Engineer: The target is an N6-adenine methyltransferase from Naegleria: MSSLNKNNRFLIRNPEKSEYNQYWYSKETIQTFVRVIEEHLLESSDHRVAFMSTPSVYFSMSSELQRQGKLFEYDKKWEKDQGFVFWDFNQPDKVDASLFGQFSLILIDPPFITREVWENYASAAKKLRKPGCKLICSTISENADLMKNLLDVTPVVYQPSIPHLVYQYNLYTNFSHELFEQKNSELADY

The starting binder is a nanobody: QVQLVESGGGLVQPGGSLRLSCAASGSSISDKPMGWYRQAPGKQRELVAHILSERSIAYADSVKGRFTISRDNAKNTVYLQMNSLKPEDTAVYYCNEGGISVSFGFGPGDPYGASWGQGTQVTVSS

Predicted structure:
């Protein structure tokens, strides 16, 4: 039956380290991100996706479609991956200019969710995006005004599940998708 | 560069109260994400309460309604008021300054890593 779909290889190989404040999305949430992003990539071989601090989603895509993605990440443990781009969010302007304007979709989930860090991610995203770029931003509900002001993104119905994190996140986008208009069944009602 | 020192732990009977303090030095904590974590013997460290701002506070389900995190910027100190204590609250409690990550390691010595205190023991026993 479908029991063989319950495991995520990234999550198995990279168990959470809560003493490092590391909290992964649920496997079901990762799958929702992957379905939306792979659909986007399959629409055109010219589409490119920037994964800004989201290795769990990047590594959960098919290996073929990963070639249309770049993982912007500080932790060099991923540096041997073909899509790895070393990027320090405290030096947001240090981005290879060959990457400017290349991305048709950007997924952003910063490790710090303060105004300063989000401003740095937004600054980099604005250099990386092409006209019409789809944005998926994942952050706490209290950052809704910040998301609108920085990137003109607004919350969708679907909320990501991060099972061990005490905060509830929203997703903020500038586009519509049917999977994002459905409540996440993993989360309790109000 | 912030140094964190927890205090206020001790032995208390079930139903009792304790107030933990986390005194910070070396830099201001006023705009920084702060949290209380606990670790019982043989268990992984777990997040108990977290404060980003006075408007952004979250608690683990096991402590909601019993524990309150607060911050006094003038004293550069974070508190955890623990009421209605239960034996399962027995643990070493750690104060933490740092972000919440899906990808970074924030272990000791990491340039963007969390700062941790040494911990204070809370024991709830008759």
């Amino acid at each position: 039956m479908s029991s063989l779909n319950k495991n995520n290889r990234f999550l198995i190989r990279n168990p959470e380290k809560s003493e490092y404040n590391q909290y992964w999305y649920s496997k079901e949430t990762i799958q929702t991100f992957v379905r939306v992003i792979e659909e986007h990539l399959l629409e055109s071989s010219d589409h490119r996706v920037a994964f800004m601090s989201t290795p769990s989603v990047y590594f959960s895509m098919s290996s073929e479609l990963q070639r249309q993605g770049k993982l912007f990440e500080y932790d060099k443990k991923w540096e041997k991956d073909q899509g790895f781009v070393f990027w320090d969010f405290n030096q947001p302007d240090k981005v290879d200019a060959s990457l400017f304007g290349q991305f048709s979709l950007i997924l952003i989930d910063p490790p710090f969710i303060t105004r300063e860090v989000w401003e740095n991610y937004a600054s980099a995203a604005k250099k990386l995006r092409k006209p019409g770029c789809k944005l998926i931003c994942s952050t706490i509900s209290e950052n809704a005004d910040l998301m609108k002001n920085l990137l003109d993104v607004t919350p969708v119905v679907y909320q990501p599940s991060i099972p061990h994190l005490v905060y509830q996140y929203n997703l903020y986008t500038n586009f519509s998708h049917e999977l994002f208009e459905q409540k996440n069944s993993e989360l309790a009602d109000y | 560069q912030v140094q964190l020192v927890e205090s206020g732990g001790g032995l208390v009977q079930p139903g009792g109260s304790l107030r933990l303090s986390c005194a910070a030095s070396g830099s201001s904590i006023s705009d920084k994400p702060m949290g209380w974590y606990r670790q019982a013997p043989g268990k992984q460290r777990e997040l108990v309460a977290h404060i980003l701002s006075e408007r952004s506070i979250a608690y683990a389900d096991s402590v909601k309604g019993r524990f309150t995190i607060s911050r006094d910027n003038a004293k550069n100190t974070v508190y955890l008021q623990m009421n209605s204590l239960k034996p399962e609250d027995t643990a070493v409690y750690y104060c933490n300054e740092g972000g919440i990550s899906v990808s970074f390691g924030f272990g000791p010595g990491d340039p963007y890593g969390a700062s941790w205190g040494q911990g204070t023991q809370v024991t709830v026993s008759s």

Where do they meet?

Analyst: Mostly on target loops. The binder's CDR3 runs along target N21 and Y23 and reaches Y74, F89, P111 and F112, while its CDR2 covers target V166 and Y167. Numbering is sequential along each chain, not an antibody scheme. All structures and binding outcomes here are computed, with no measurements behind them.

Engineer: What does Y112→F do in CDR3?

Analyst: Predicted binding is reduced. The tyrosine rests against target Y74, D88, F89 and N90 and hydrogen-bonds to D88. Phenylalanine lacks the hydroxyl, which may explain the loss, but its position cannot be modelled reliably. The starting design remains the current lead.

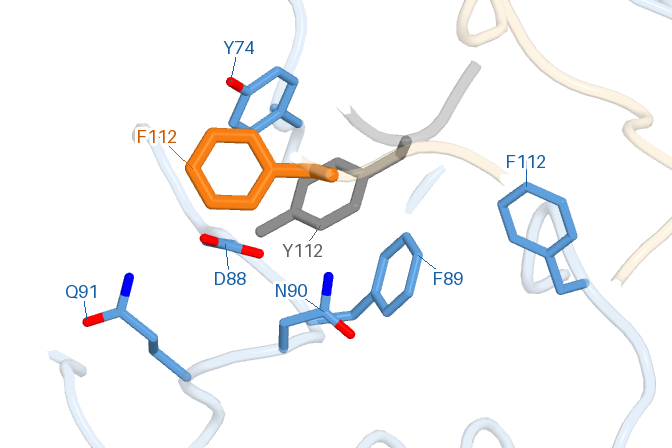
Y112→F, old side chain gray and new orange, with target residues including Y74, D88, F89 and N90 in blue. Throughout, dashed lines are the polar contacts of just the one model drawn; the description keeps to bonds found in a majority of the models.

Engineer: And K32→R + F104→G?

Analyst: Predicted affinity rises, making this the current lead. In CDR1, neither residue at 32 holds a steady contact. Binder F104 lies against target E73, Y74 and P111, whereas glycine only grazes a patch around target W24 and P55. Binder S103 gains backbone hydrogen bonds to target S56, and binder G105 one to target Q22, though binder V102 leaves target D109. Glycine may let the loop settle, but neither replacement is tested alone.

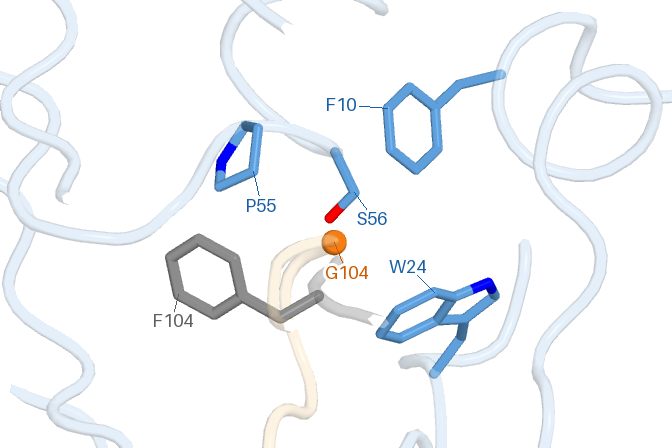
F104→G near target F10, W24, P55 and S56, with the old binder laid onto the new pose.

Engineer: How about its neighbour, S103→T?

Analyst: It scores below the current lead. Serine hydrogen-bonds to target S56 and D109. Threonine instead bonds to the backbone of target S53 and simply presses against D109, and the loop loses its bonds to target Q22. The extra methyl probably disturbs a closely fitted polar site.

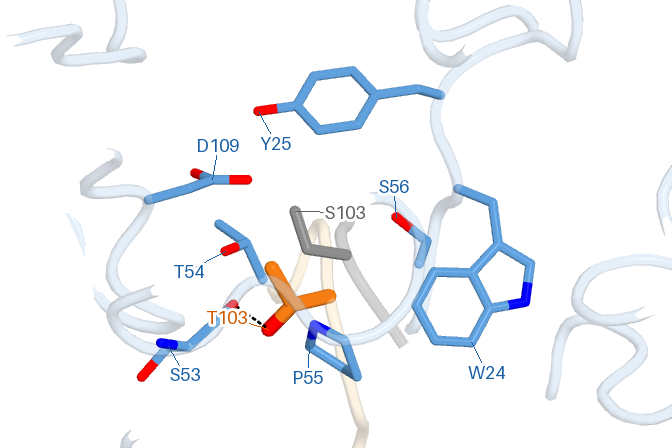
S103→T among target S53, T54, P55, S56 and D109.

Engineer: What comes of A58→N + P111→L?

Analyst: Computed binding goes down. In CDR2, asparagine touches target V166 and Y167 as alanine does, adding no hydrogen bond. In CDR3, leucine gives up proline's contact with target Y74. Bonds to target N21 and Q22 also disappear, and either replacement could be responsible.

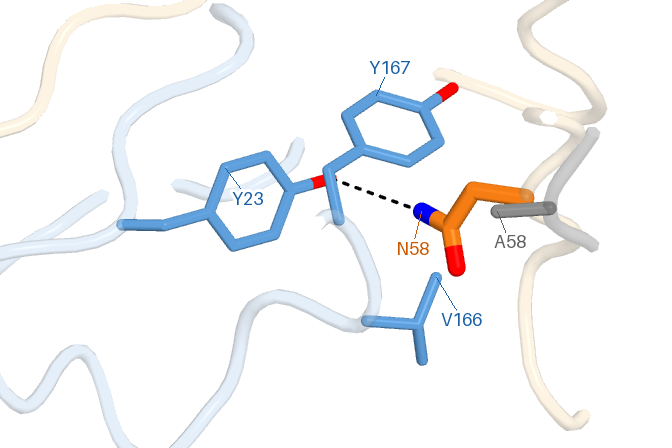
A58→N near target Y23, V166 and Y167, with the old binder laid onto the new pose.

Engineer: And Y59→K + G104→Y?

Analyst: That ranks far worse. Both original residues make only light contact, binder Y59 with target V166 and binder G104 around target W24 and P55. Neither new residue can be placed with confidence, so the contacts offer no explanation.

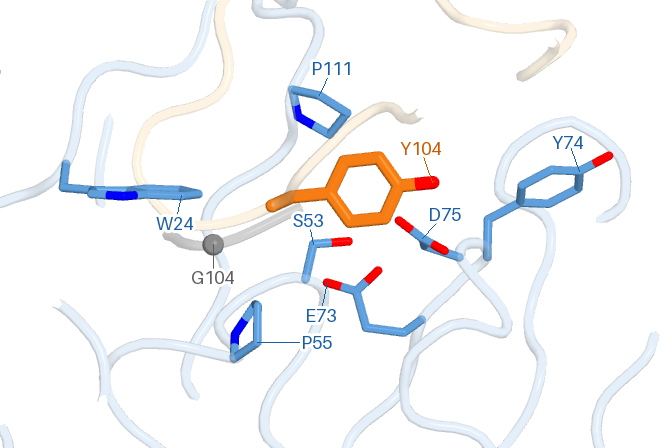
G104→Y with target W24, P55, E73 and Y74.

Engineer: What about S101→G + V102→Y in CDR3?

Analyst: Predicted affinity falls. In the current lead, these residues pair backbone to backbone with target N21, Y23 and Y25, and the valine nestles against target Y23, Y25 and I162. Afterwards the pose shifts and both merely brush the surface. A flexible glycine beside a bulky ring may be unable to hold that strand-like pairing.

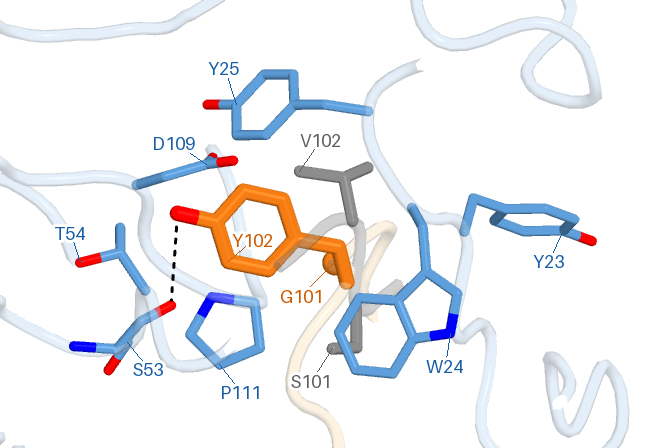
S101→G + V102→Y beside target Y23, W24, Y25 and P111.

Engineer: How does S53→N + G98→V + P111→L fare?

Analyst: Predicted binding is improved, and all three enter the current lead. Binder N53 hydrogen-bonds to target E142, where serine has no steady partner. Position 98 stays in slight contact, and binder L111 skims target F112 in place of proline's contact with Y74. The pose shifts, bringing binder R32 against target T114 and into a salt bridge with E116, while binder P33 moves from target F112 to I113. The new polar contacts plausibly help, though the credit cannot be divided.

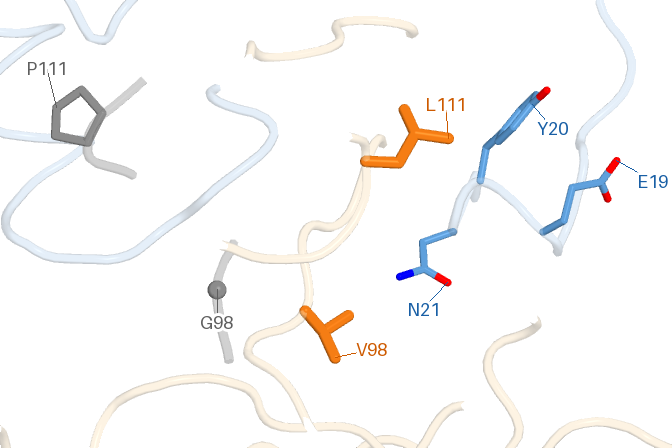
G98→V + P111→L with target E19, Y20 and N21, the old binder laid onto the new pose.

Engineer: From there, S101→R + G104→F + F106→L?

Analyst: This trial ranks worse. Arginine keeps the backbone pairing and adds a bond to target Y20, while phenylalanine at 104 hardly engages. Leucine at 106 keeps target D75 but loses the contact with Y20 and the backbone bond to E73. Binder I100 also leaves target Y23. Those losses may outweigh the added bond.

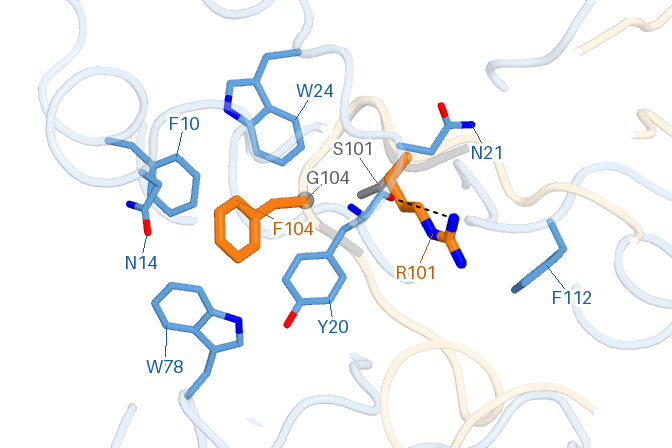
S101→R + G104→F near target F10, Y20, N21 and W24.

Engineer: And L52→I + G99→R + Y112→Q?

Analyst: Computed binding drops sharply. Position 52 trades target I140 and Y167 for E142, arginine at 99 adds contact with target F112, and glutamine loses the tyrosine's already faint contact. The pose moves, breaking binder R32's salt bridge to target E116. Branching at 52 or bulk at 99 could be displacing the binder.

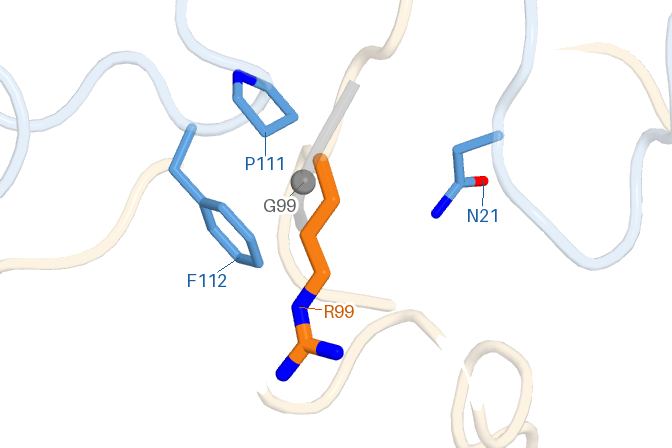
G99→R beside target N21, P111 and F112.

Engineer: What happens with I100→V + D110→F + L111→F?

Analyst: It scores below the current lead. Valine keeps the backbone bond to target P111 and still touches Y23 and L165 but, one carbon smaller, no longer reaches Y167. Binder H50 loses its bond to target Y23. The two phenylalanines make only glancing contact, so they probably offer little in return.

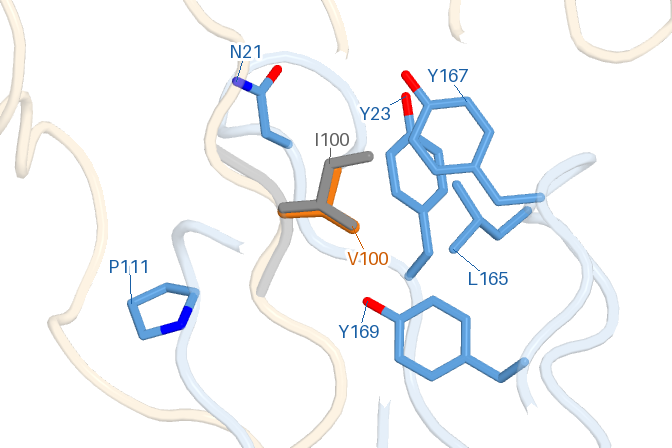
I100→V among target Y23, P111, L165 and Y167.

Engineer: And S101→L + G104→F + F106→G?

Analyst: Predicted binding is reduced. Leucine preserves the backbone pairing, and phenylalanine at 104 now reaches target Q22, E73 and P111. However, glycine at 106 largely releases target Y20 and D75 and loses the bond to E73. Binder I100 leaves target Y23, and binder S103 loses a bond to target S56. The new contacts apparently do not compensate.

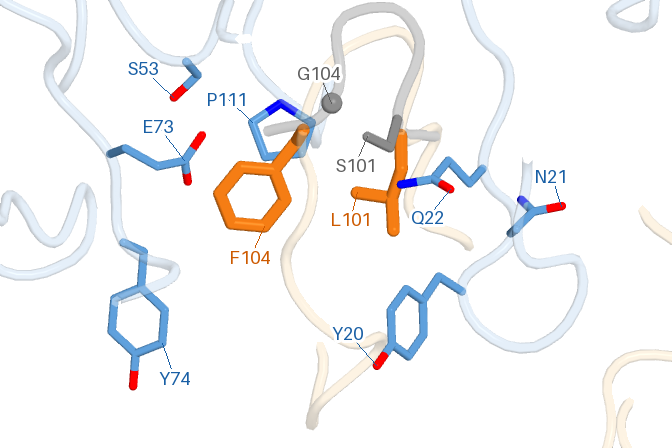
S101→L + G104→F with target Y20, N21, Q22, E73 and P111.

Engineer: What does A58→N do alone?

Analyst: Predicted affinity rises, and this becomes the current lead. Alanine scarcely reaches target V166, whereas asparagine hydrogen-bonds to the backbone of target H164 and V166 and rests against L165 and V166. An amide suits exposed backbone because it both donates and accepts hydrogen bonds. These bonds are absent in the earlier paired trial, so the benefit may depend on the shifted pose.

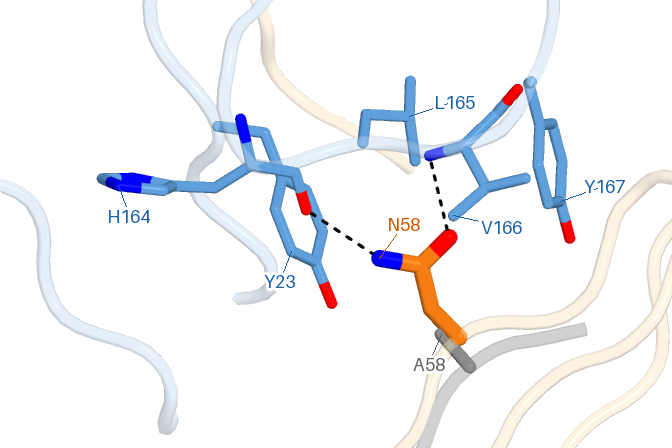
A58→N beside target H164, L165, V166 and Y167.

Engineer: And R32→M in CDR1?

Analyst: Predicted binding is essentially unchanged, and the current lead keeps arginine. Methionine still touches target T114 but cannot form the salt bridge to E116. That bridge therefore seems to contribute little, as is common where water competes for the charges.

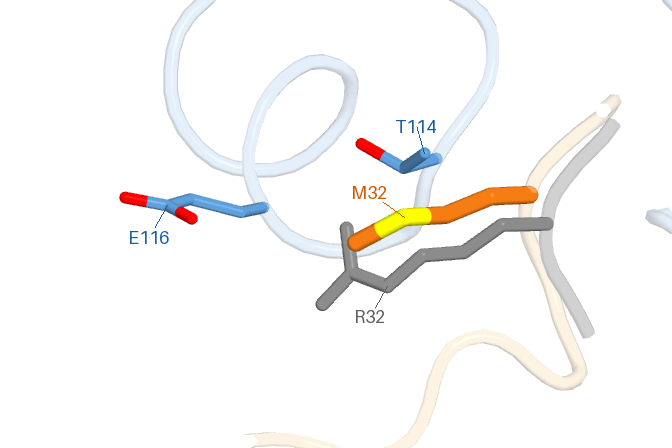
R32→M next to target T114 and E116.

Engineer: What about L52→P + G99→S?

Analyst: It scores far below the current lead. Proline loses all of leucine's contacts with target I140, E142 and Y167, including a backbone hydrogen bond. Serine keeps the bond to target N21 and adds contact with F112. Proline, rigid and lacking a backbone NH, may distort CDR2, though the serine could also contribute.

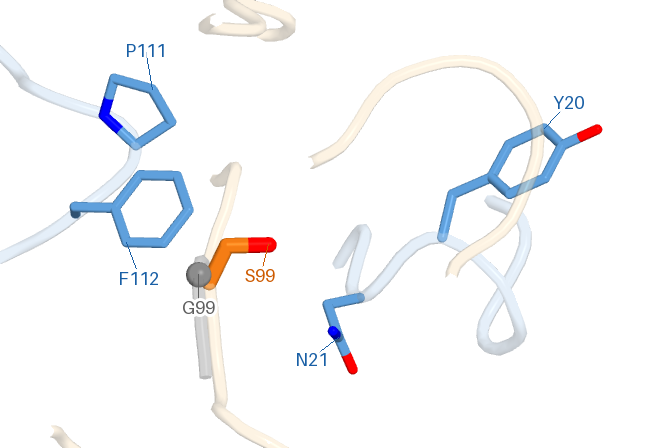
G99→S near target Y20, N21, P111 and F112.

Engineer: How does N58→K + S103→D + P108→V compare?

Analyst: Computed binding goes down. Lysine retains only the bond to target H164. Aspartate still bonds to target S56 but loses S53 and D109, perhaps repelled by the latter's negative charge. Binder P108 sits against target Y74, D88, F89 and N90, a patch valine abandons for Y20. Any of these could matter.

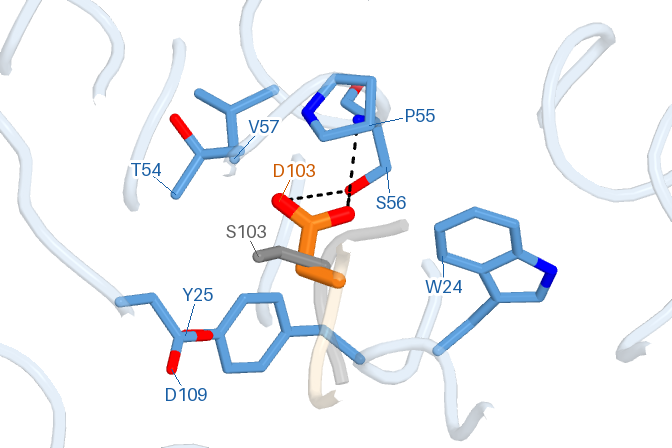
S103→D among target W24, Y25, T54, S56 and D109.

Engineer: And P33→L in CDR1?

Analyst: Predicted affinity falls. Proline touches target I113 and Y167, leucine only Y167. Binder L52 also loses its hold on target Y167, and binder H50 its packing against target Y23, suggesting that the compact proline helps seat CDR2.

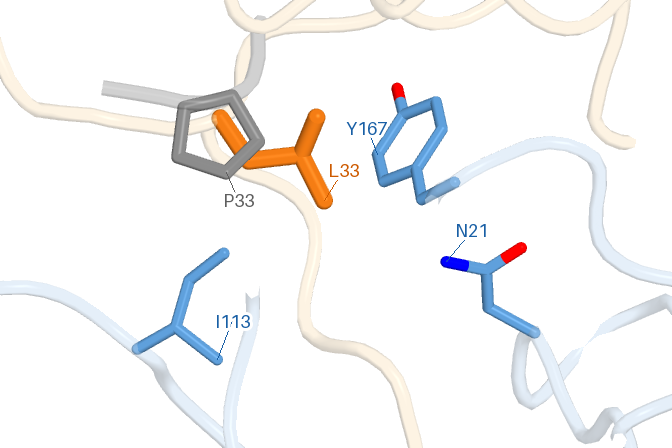
P33→L with target N21, I113 and Y167.

Engineer: What does S56→N + N58→K do in CDR2?

Analyst: Predicted binding is greatly reduced. Position 56 touches target Y167 either way, but lysine loses both bonds to the backbone of target H164 and V166 and lies against Y23. Binder H50 and I100 both lose that tyrosine, possibly because lysine intrudes.

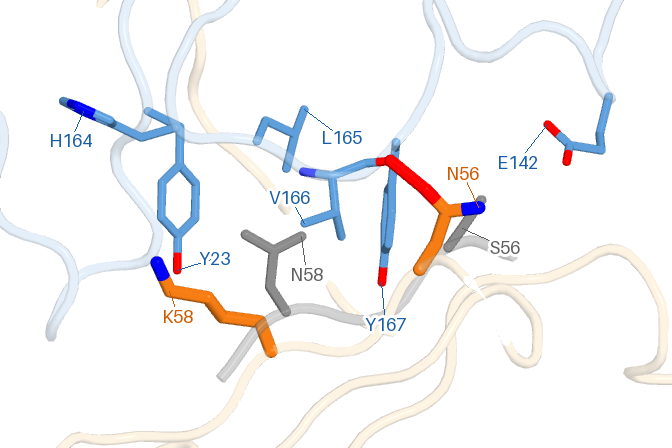
S56→N + N58→K near target Y23, H164, V166 and Y167.

Engineer: And N58→K by itself?

Analyst: It ranks worse. Lysine bonds to target H164 and leans on Y23 but loses V166, and binder I100 leaves target L165. The short amide appears to fit this backbone better. The larger loss in the preceding trial suggests that S56→N adds harm, at least alongside lysine.

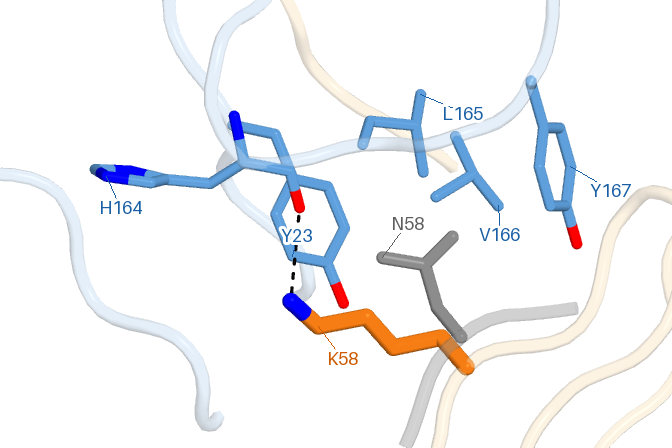
N58→K beside target Y23, H164, L165 and V166.

Engineer: Which design comes out best overall?

Analyst: The one carrying K32→R + S53→N + A58→N + G98→V + F104→G + P111→L, whose predicted binding is far better than the start's: QVQLVESGGGLVQPGGSLRLSCAASGSSISDRPMGWYRQAPGKQRELVAHILNERSINYADSVKGRFTISRDNAKNTVYLQMNSLKPEDTAVYYCNEVGISVSGGFGPGDLYGASWGQGTQVTVSS

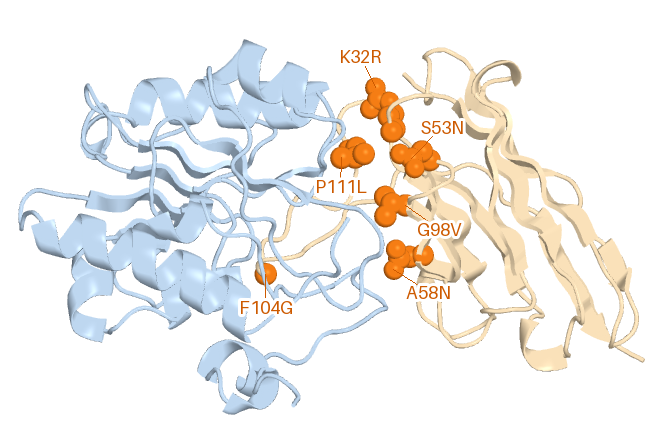
The final complex, target pale blue and binder pale orange, with side chains that differ from the start as orange spheres.

Engineer: So what does this target want from a binder?

Analyst: The predictions favor a CDR3 whose residues 99 to 103 bond through their backbone to target N21, Y23, Y25, S56 and P111. Binder I100 and V102 supply aliphatic side chains against the target's tyrosines, and S103 a small hydroxyl for target D109. Glycine at 99 and 104, phenylalanine at 106 and proline at 108 are also favored, although the evidence comes from combined replacements.

Around target Y167, they favor binder P33, H50 and L52, flanked by asparagines at 53 for target E142 and at 58 for the backbone of target H164 and V166. Binder N58 has the clearest support, while the charge at 32 seems dispensable.

They disfavor lysine at binder position 58, leucine at 33 and threonine at 103. Combinations that replace binder L52 or add bulk at 104 also lose predicted affinity, even when they create new contacts.